# Nanobody design against a DUF1905 domain-containing protein

The target was a DUF1905 domain-containing protein from the Parcubacteria group.

Target sequence: MKKVYSFGARVWLWPGIGGWHFVNVPDSISKDIRKNLGKGMIKIFASVGKTKWGTSLFPHKNSKAEFGYLISVKKIIRKKENIFENDTIKVVFNLK

Starting nanobody, numbered sequentially along the chain: QVQLQESGGGLVEAGGSLRLSCLGSGLISSISIMGWFRQAPGKEREFVASIFRYAGVTNYADSVKGRFTISRDNAKNTVYLQMSSLKPEDTAVYYCAGNRGGGTLVWGQGTQVTVSS

All structures and outcomes here were computed from models of the binding interface, and none was measured.

## 1. Tyr54 in CDR2

With phenylalanine in place of the binder's Tyr54, predicted affinity fell. Both rings lay against the target's Pro59, His60 and Lys61, so the contacts did not explain the loss. The missing hydroxyl may have suited this partly polar patch. The starting design remained the best design so far.

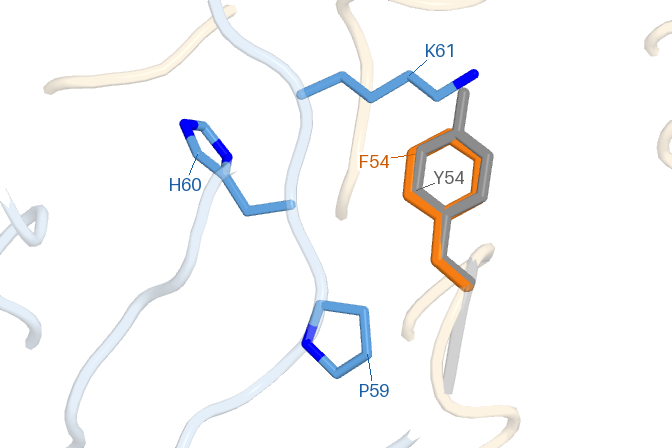
Phenylalanine (orange) in place of Tyr54 (gray), with the target's Pro59, His60 and Lys61 (blue). In every panel, a dashed line is a polar contact in that particular model; the description keeps to bonds found in a majority of the models.

## 2. Tyr54 in CDR2

Alanine in place of Tyr54 came out behind the starting design in the prediction. The methyl group only grazed the target's Pro59 and no longer reached His60 or Lys61, while the binder's neighboring Ala55 lost contact with target Met41. Alanine was probably too small to cover this surface, and tyrosine stayed.

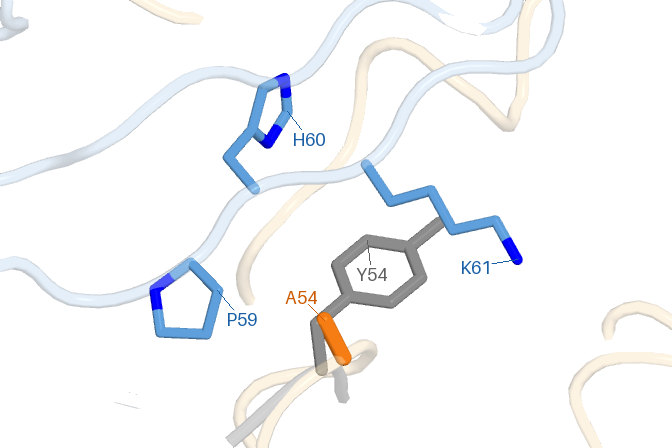
Alanine in place of Tyr54, with the target's Pro59, His60 and Lys61.

## 3. Phe52 in CDR2

Glycine in place of Phe52 made predicted affinity fall sharply. The original ring had rested against the target's Phe22 and Phe58, and without it the complex could not be modelled with confidence. Removing the side chain likely left a hole in this aromatic cluster, so the change was dropped.

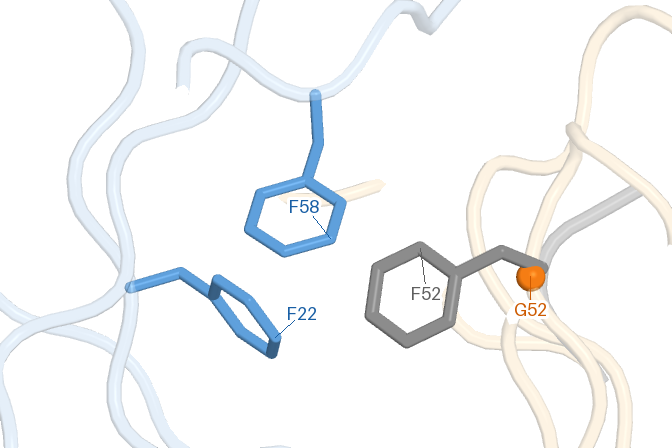
Glycine in place of Phe52, laid onto the earlier design's pose, with the target's Phe22 and Phe58.

## 4. Ser30 in CDR1

Asparagine in place of Ser30 left predicted affinity about level. Serine had sat against the target's Ser63, whereas asparagine brushed lightly along Lys61, Asn62 and Ser63. Either small polar residue seemed acceptable beside this polar stretch, and the starting design was kept.

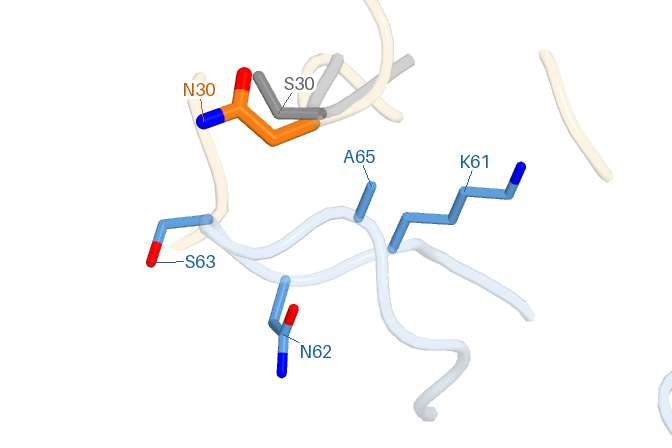
Asparagine in place of Ser30, with the target's Lys61, Asn62, Ser63 and Ala65.

## 5. Gly98 in CDR3

Threonine in place of Gly98 came out far behind in the prediction. Both residues made only marginal contact with the target's Trp14, and the binder's Ser29 even gained contact with target Ala65, so the contacts did not account for the loss. A branched side chain may have strained the base of CDR3. Glycine stayed.

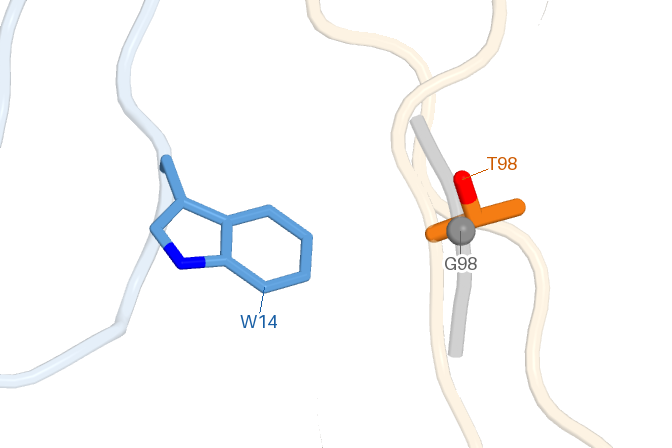
Threonine in place of Gly98, with the target's Trp14.

## 6. Ile33 in CDR1

With tryptophan in place of Ile33, predicted affinity fell steeply. Isoleucine had nestled among the target's Trp12, Trp14 and Phe22, but the variant had no reliable placement on the target. Although tryptophan is also hydrophobic, its broad, rigid rings were probably too large for the space. The change was discarded.

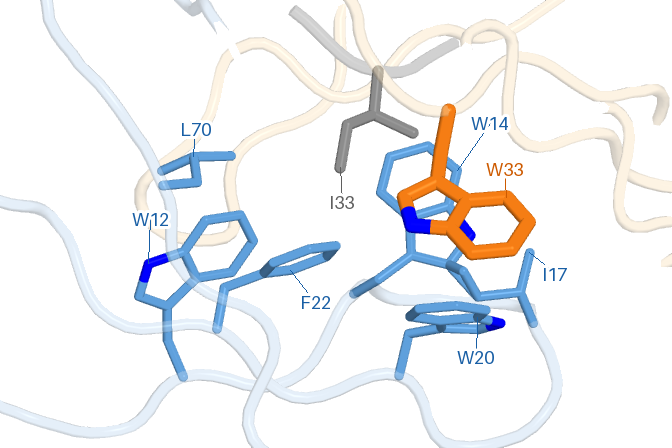
Tryptophan in place of Ile33, with the target's Trp12, Trp14, Ile17, Trp20, Phe22 and Leu70.

## 7. Ser32, Tyr54 and Leu105

This step combined asparagine in place of Ser32, alanine in place of Tyr54 and alanine in place of Leu105, and it came out far behind in the prediction. The variant's position on the target was uncertain.

In CDR1, Ser32 had touched the target's His60 and hydrogen-bonded to the backbone of Lys61. Tyr54 had covered target Pro59 through Lys61, and Leu105 in CDR3 had lain against target Trp14 and Pro15. Alanine at position 54 had caused a smaller loss alone, so the other changes probably added to it, in unknown shares. None was kept.

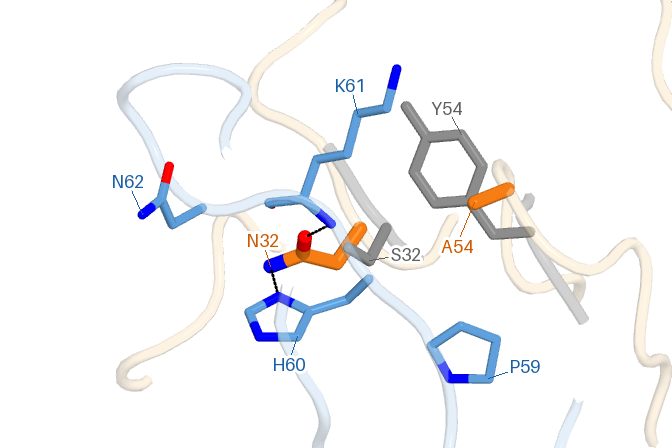
Asparagine in place of Ser32 and alanine in place of Tyr54, with the target's Pro59, His60, Lys61 and Asn62.

## 8. Ser32, Met34 and Gly101

With threonine in place of Ser32, valine in place of Met34 and leucine in place of Gly101, predicted affinity rose. In CDR3, Gly101 had lacked any consistent contact, whereas leucine lay against the target's Asn62 and Ser63 and formed a backbone hydrogen bond to Asn24. In CDR1, Thr32 kept the contact with target His60, gave up the hydrogen bond to Lys61 and reached Leu70, a suitable partner for its added methyl group. Val34, like methionine, only skimmed target Trp14.

Elsewhere, the binder's Tyr54 gained contact with target Phe67, and its Ile33 lost contact with target Trp12. Broader coverage of the target may explain the gain, though no change was tested alone. All three were carried forward in the new best design so far.

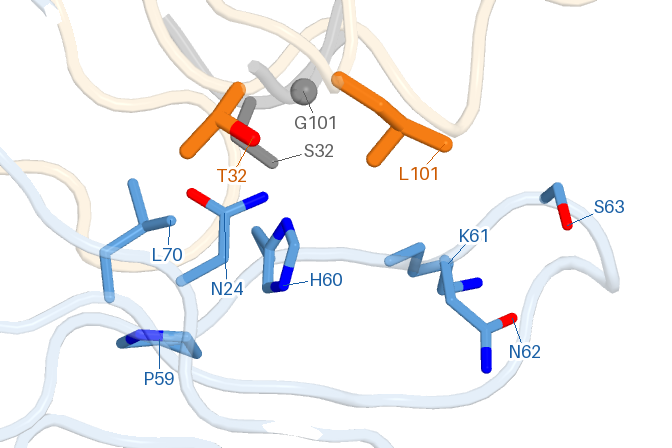
Leucine in place of Gly101 and threonine in place of Ser32, with the target's Asn24, Pro59 through Ser63, and Leu70.

## 9. Ser29, Ile33 and Val57

Leucine in place of Ser29, valine in place of Ile33 and alanine in place of Val57 together came out far behind the step 8 design in the prediction. No dependable model of the complex emerged. Ser29 in CDR1 had only brushed the target's Lys61 and Ala65, and Val57 in CDR2 had grazed its Met41, while Ile33 had fitted against its Trp14 and Phe22. Shortening that isoleucine was a plausible cause, but the changes were not separated. All were dropped.

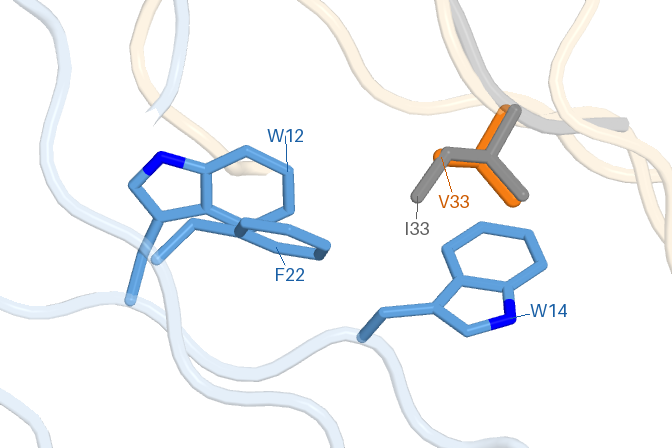
Valine in place of Ile33, with the target's Trp12, Trp14 and Phe22.

## 10. Phe52 in CDR2

Predicted affinity fell a long way with alanine in place of Phe52. As with glycine, the binder could not be positioned with confidence. A methyl group apparently could not fill the space the ring had occupied against the target's Phe22 and Phe58, and phenylalanine stayed.

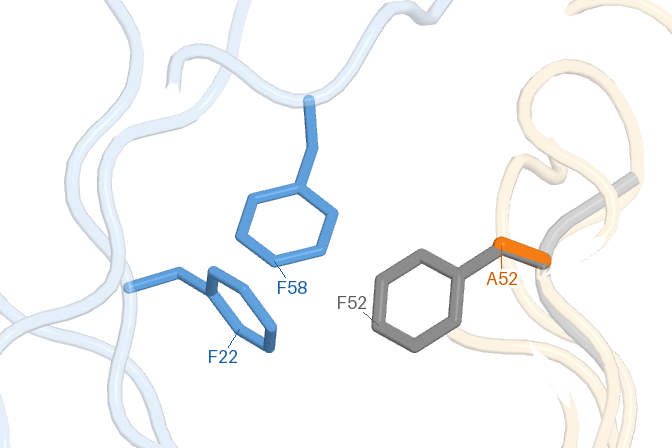
Alanine in place of Phe52, laid onto the earlier design's pose, with the target's Phe22 and Phe58.

## 11. Ala97, Gly102 and Gly103 in CDR3

Valine in place of Ala97, histidine in place of Gly102 and serine in place of Gly103 brought a large fall in predicted affinity. Val97 sat more firmly against the target's Trp14 than alanine had. Ser103 hydrogen-bonded to target Arg10 and touched Trp12, both of which glycine had only skimmed. His102 met target Asn24 but lacked the backbone hydrogen bond that Gly102 had made to Arg10.

The binder also lost Leu101's hydrogen bond to target Asn24, Thr32's contact with target Leu70 and framework Phe37's contact with target Trp14. The added bulk may have shifted CDR3 and cost more than the new contacts supplied. The step 8 design stood.

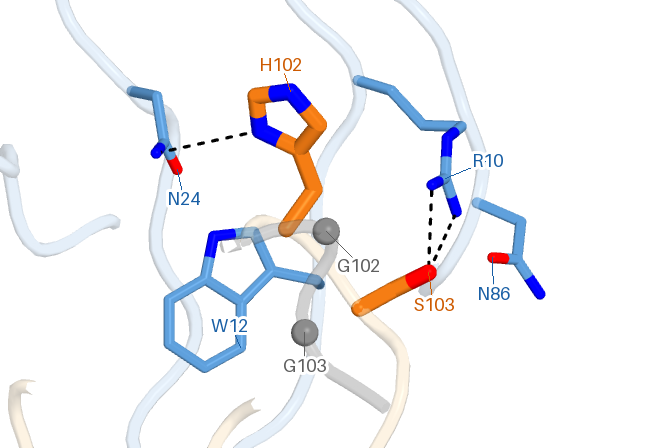
Histidine in place of Gly102 and serine in place of Gly103, with the target's Arg10, Trp12, Asn24 and Asn86.

## 12. Tyr54 in CDR2

Phenylalanine in place of Tyr54, now in the step 8 design, came out behind in the prediction. Both rings touched the target's Pro59, His60, Lys61 and Phe67. As in step 1, the contacts offered no explanation, but the repeated loss suggested that the hydroxyl mattered. Tyrosine was retained.

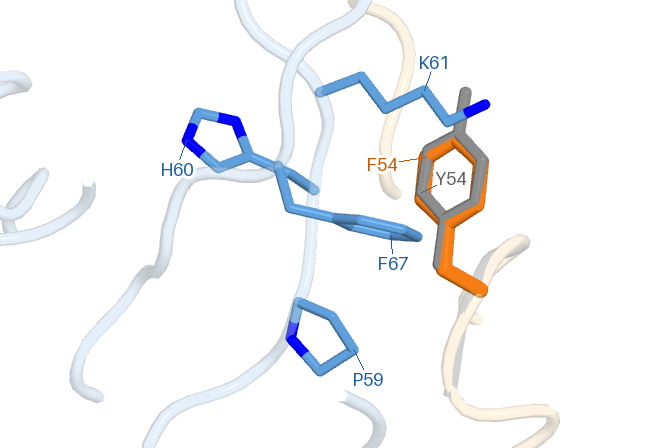
Phenylalanine in place of Tyr54, with the target's Pro59, His60, Lys61 and Phe67.

## 13. Asn59 in CDR2

Glutamine in place of the binder's Asn59 made predicted affinity rise. Asparagine had scarcely reached the target's Ile17 and Trp20, while glutamine hydrogen-bonded to the Ile17 backbone and lay against Trp20. The extra methylene probably brought the same amide group within bonding distance and offered more surface to the tryptophan. This became the best design so far.

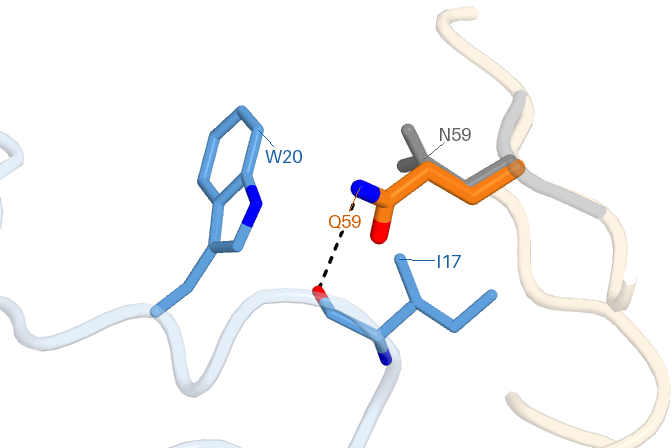
Glutamine in place of Asn59, with the target's Ile17 and Trp20.

## 14. Ser30, Val57 and Gly103

With proline in place of Ser30, tyrosine in place of Val57 and arginine in place of Gly103, the variant came out behind the step 13 design in the prediction. Pro30 rested on the target's Ser63, where serine had been brushing Lys61 and Asn62. Tyr57 traded a faint contact with target Met41 for a firmer one with Trp20. Arg103 found no lasting partner, whereas glycine had skimmed target Arg10, Trp12 and Leu13.

The binder's Ser29 gained a hydrogen bond to the target's Asn62 backbone and contact with Ala65, but its Leu101 left target Ser63. That loss, or a positive charge brought near target Arg10, may have outweighed the gains. No single change could be blamed, and none was kept.

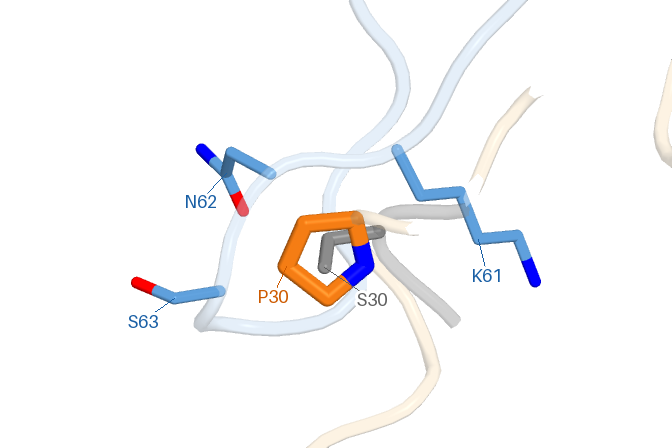
Proline in place of Ser30, with the target's Lys61, Asn62 and Ser63.

## 15. Tyr54 in CDR2

Valine in place of Tyr54 sent predicted affinity sharply down. Valine still touched the target's Pro59, His60 and Phe67 but missed Lys61. The binder's Leu101 lost its hydrogen bond to target Asn24 and its contact with Ser63, while the binder's Ser29 and Thr32 gained hydrogen bonds to the target's Asn62 backbone and His60, respectively. The short, branched residue may have let the binder settle differently, at CDR3's expense. Tyrosine stayed.

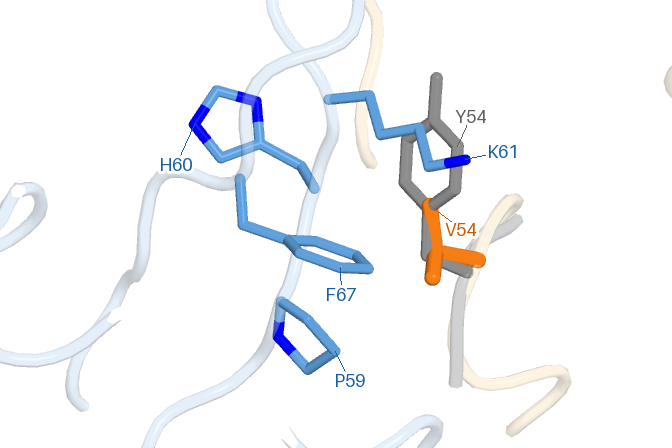
Valine in place of Tyr54, with the target's Pro59, His60, Lys61 and Phe67.

## 16. Ile33 in CDR1

Lysine in place of Ile33 came out far behind in the prediction. Isoleucine had sat against the target's Trp14 and Phe22, and with lysine the binding arrangement became uncertain. Burying a charged group in this hydrophobic space was probably costly. The change was not kept.

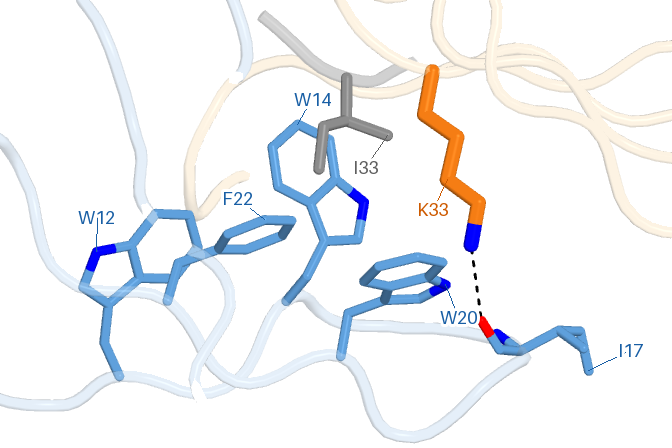
Lysine in place of Ile33, with the target's Trp12, Trp14, Ile17, Trp20 and Phe22.

## 17. Phe52 in CDR2

With leucine in place of Phe52, predicted affinity fell. In the best design so far, the ring touched the target's Trp20, Phe22 and Phe58, and leucine kept all but Phe22. The binder's Ile33 gained contact with target Trp12 and Trp20, and its Val57 with target Trp20. The loss was milder than with glycine or alanine, suggesting that hydrophobic bulk partly replaced the ring. Phenylalanine was kept.

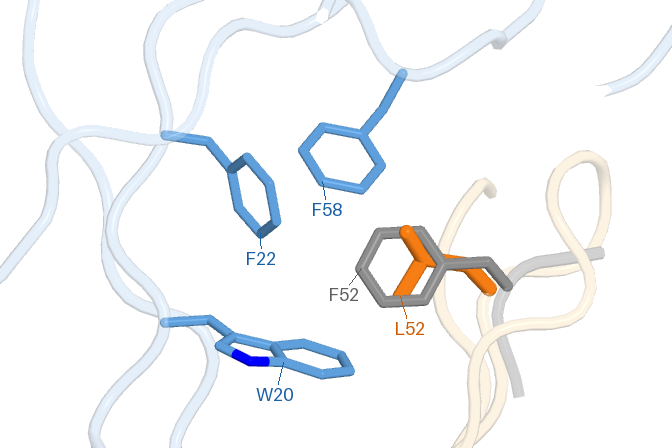
Leucine in place of Phe52, with the target's Trp20, Phe22 and Phe58.

## The final design

The step 13 design was the best overall, carrying Thr32, Val34, Gln59 and Leu101. It came out far ahead of the starting nanobody in the prediction, and its interface was modelled with confidence.

Final sequence: QVQLQESGGGLVEAGGSLRLSCLGSGLISSITIVGWFRQAPGKEREFVASIFRYAGVTQYADSVKGRFTISRDNAKNTVYLQMSSLKPEDTAVYYCAGNRLGGTLVWGQGTQVTVSS

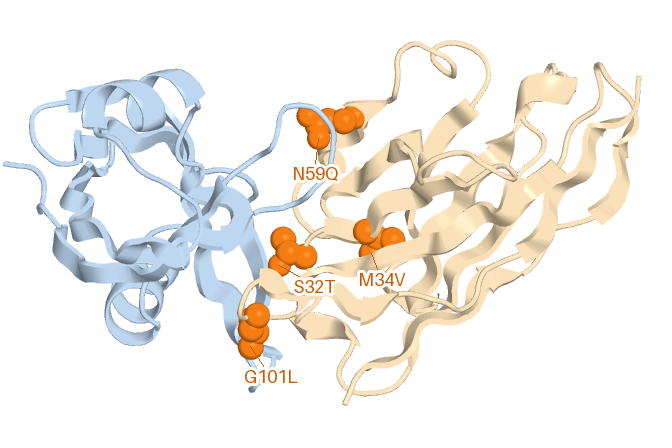
The final complex, with the target in pale blue, the binder in pale orange and the side chains that differ from the start as orange spheres.

## What this target wants from a binder

The predictions favored closely fitted hydrophobic side chains against the target's aromatic surface: isoleucine at binder position 33 against Trp14 and Phe22, and phenylalanine at 52 against Trp20, Phe22 and Phe58. At binder position 54, over target Pro59 through Lys61 and Phe67, they preferred tyrosine to every replacement tried. The binder's Phe37 and Leu105 covered target Trp14 and Pro15, and its Phe47 met target Gly16 and Ile17, though none was tested alone.

Around this core, the predictions favored glutamine at binder position 59, long enough to bond to the target's Ile17 backbone. They also favored Thr32, Val34 and Leu101 as a set, which added contact with target Asn24, Asn62, Ser63 and Leu70. Binder position 30 accepted serine or asparagine.

They disfavored a smaller side chain at binder position 52, a much bulkier or charged one at 33, and loss of the ring or hydroxyl at 54. They also favored leaving the binder's Gly98 alone and, less certainly, its Gly102 and Gly103, which were replaced only alongside other changes.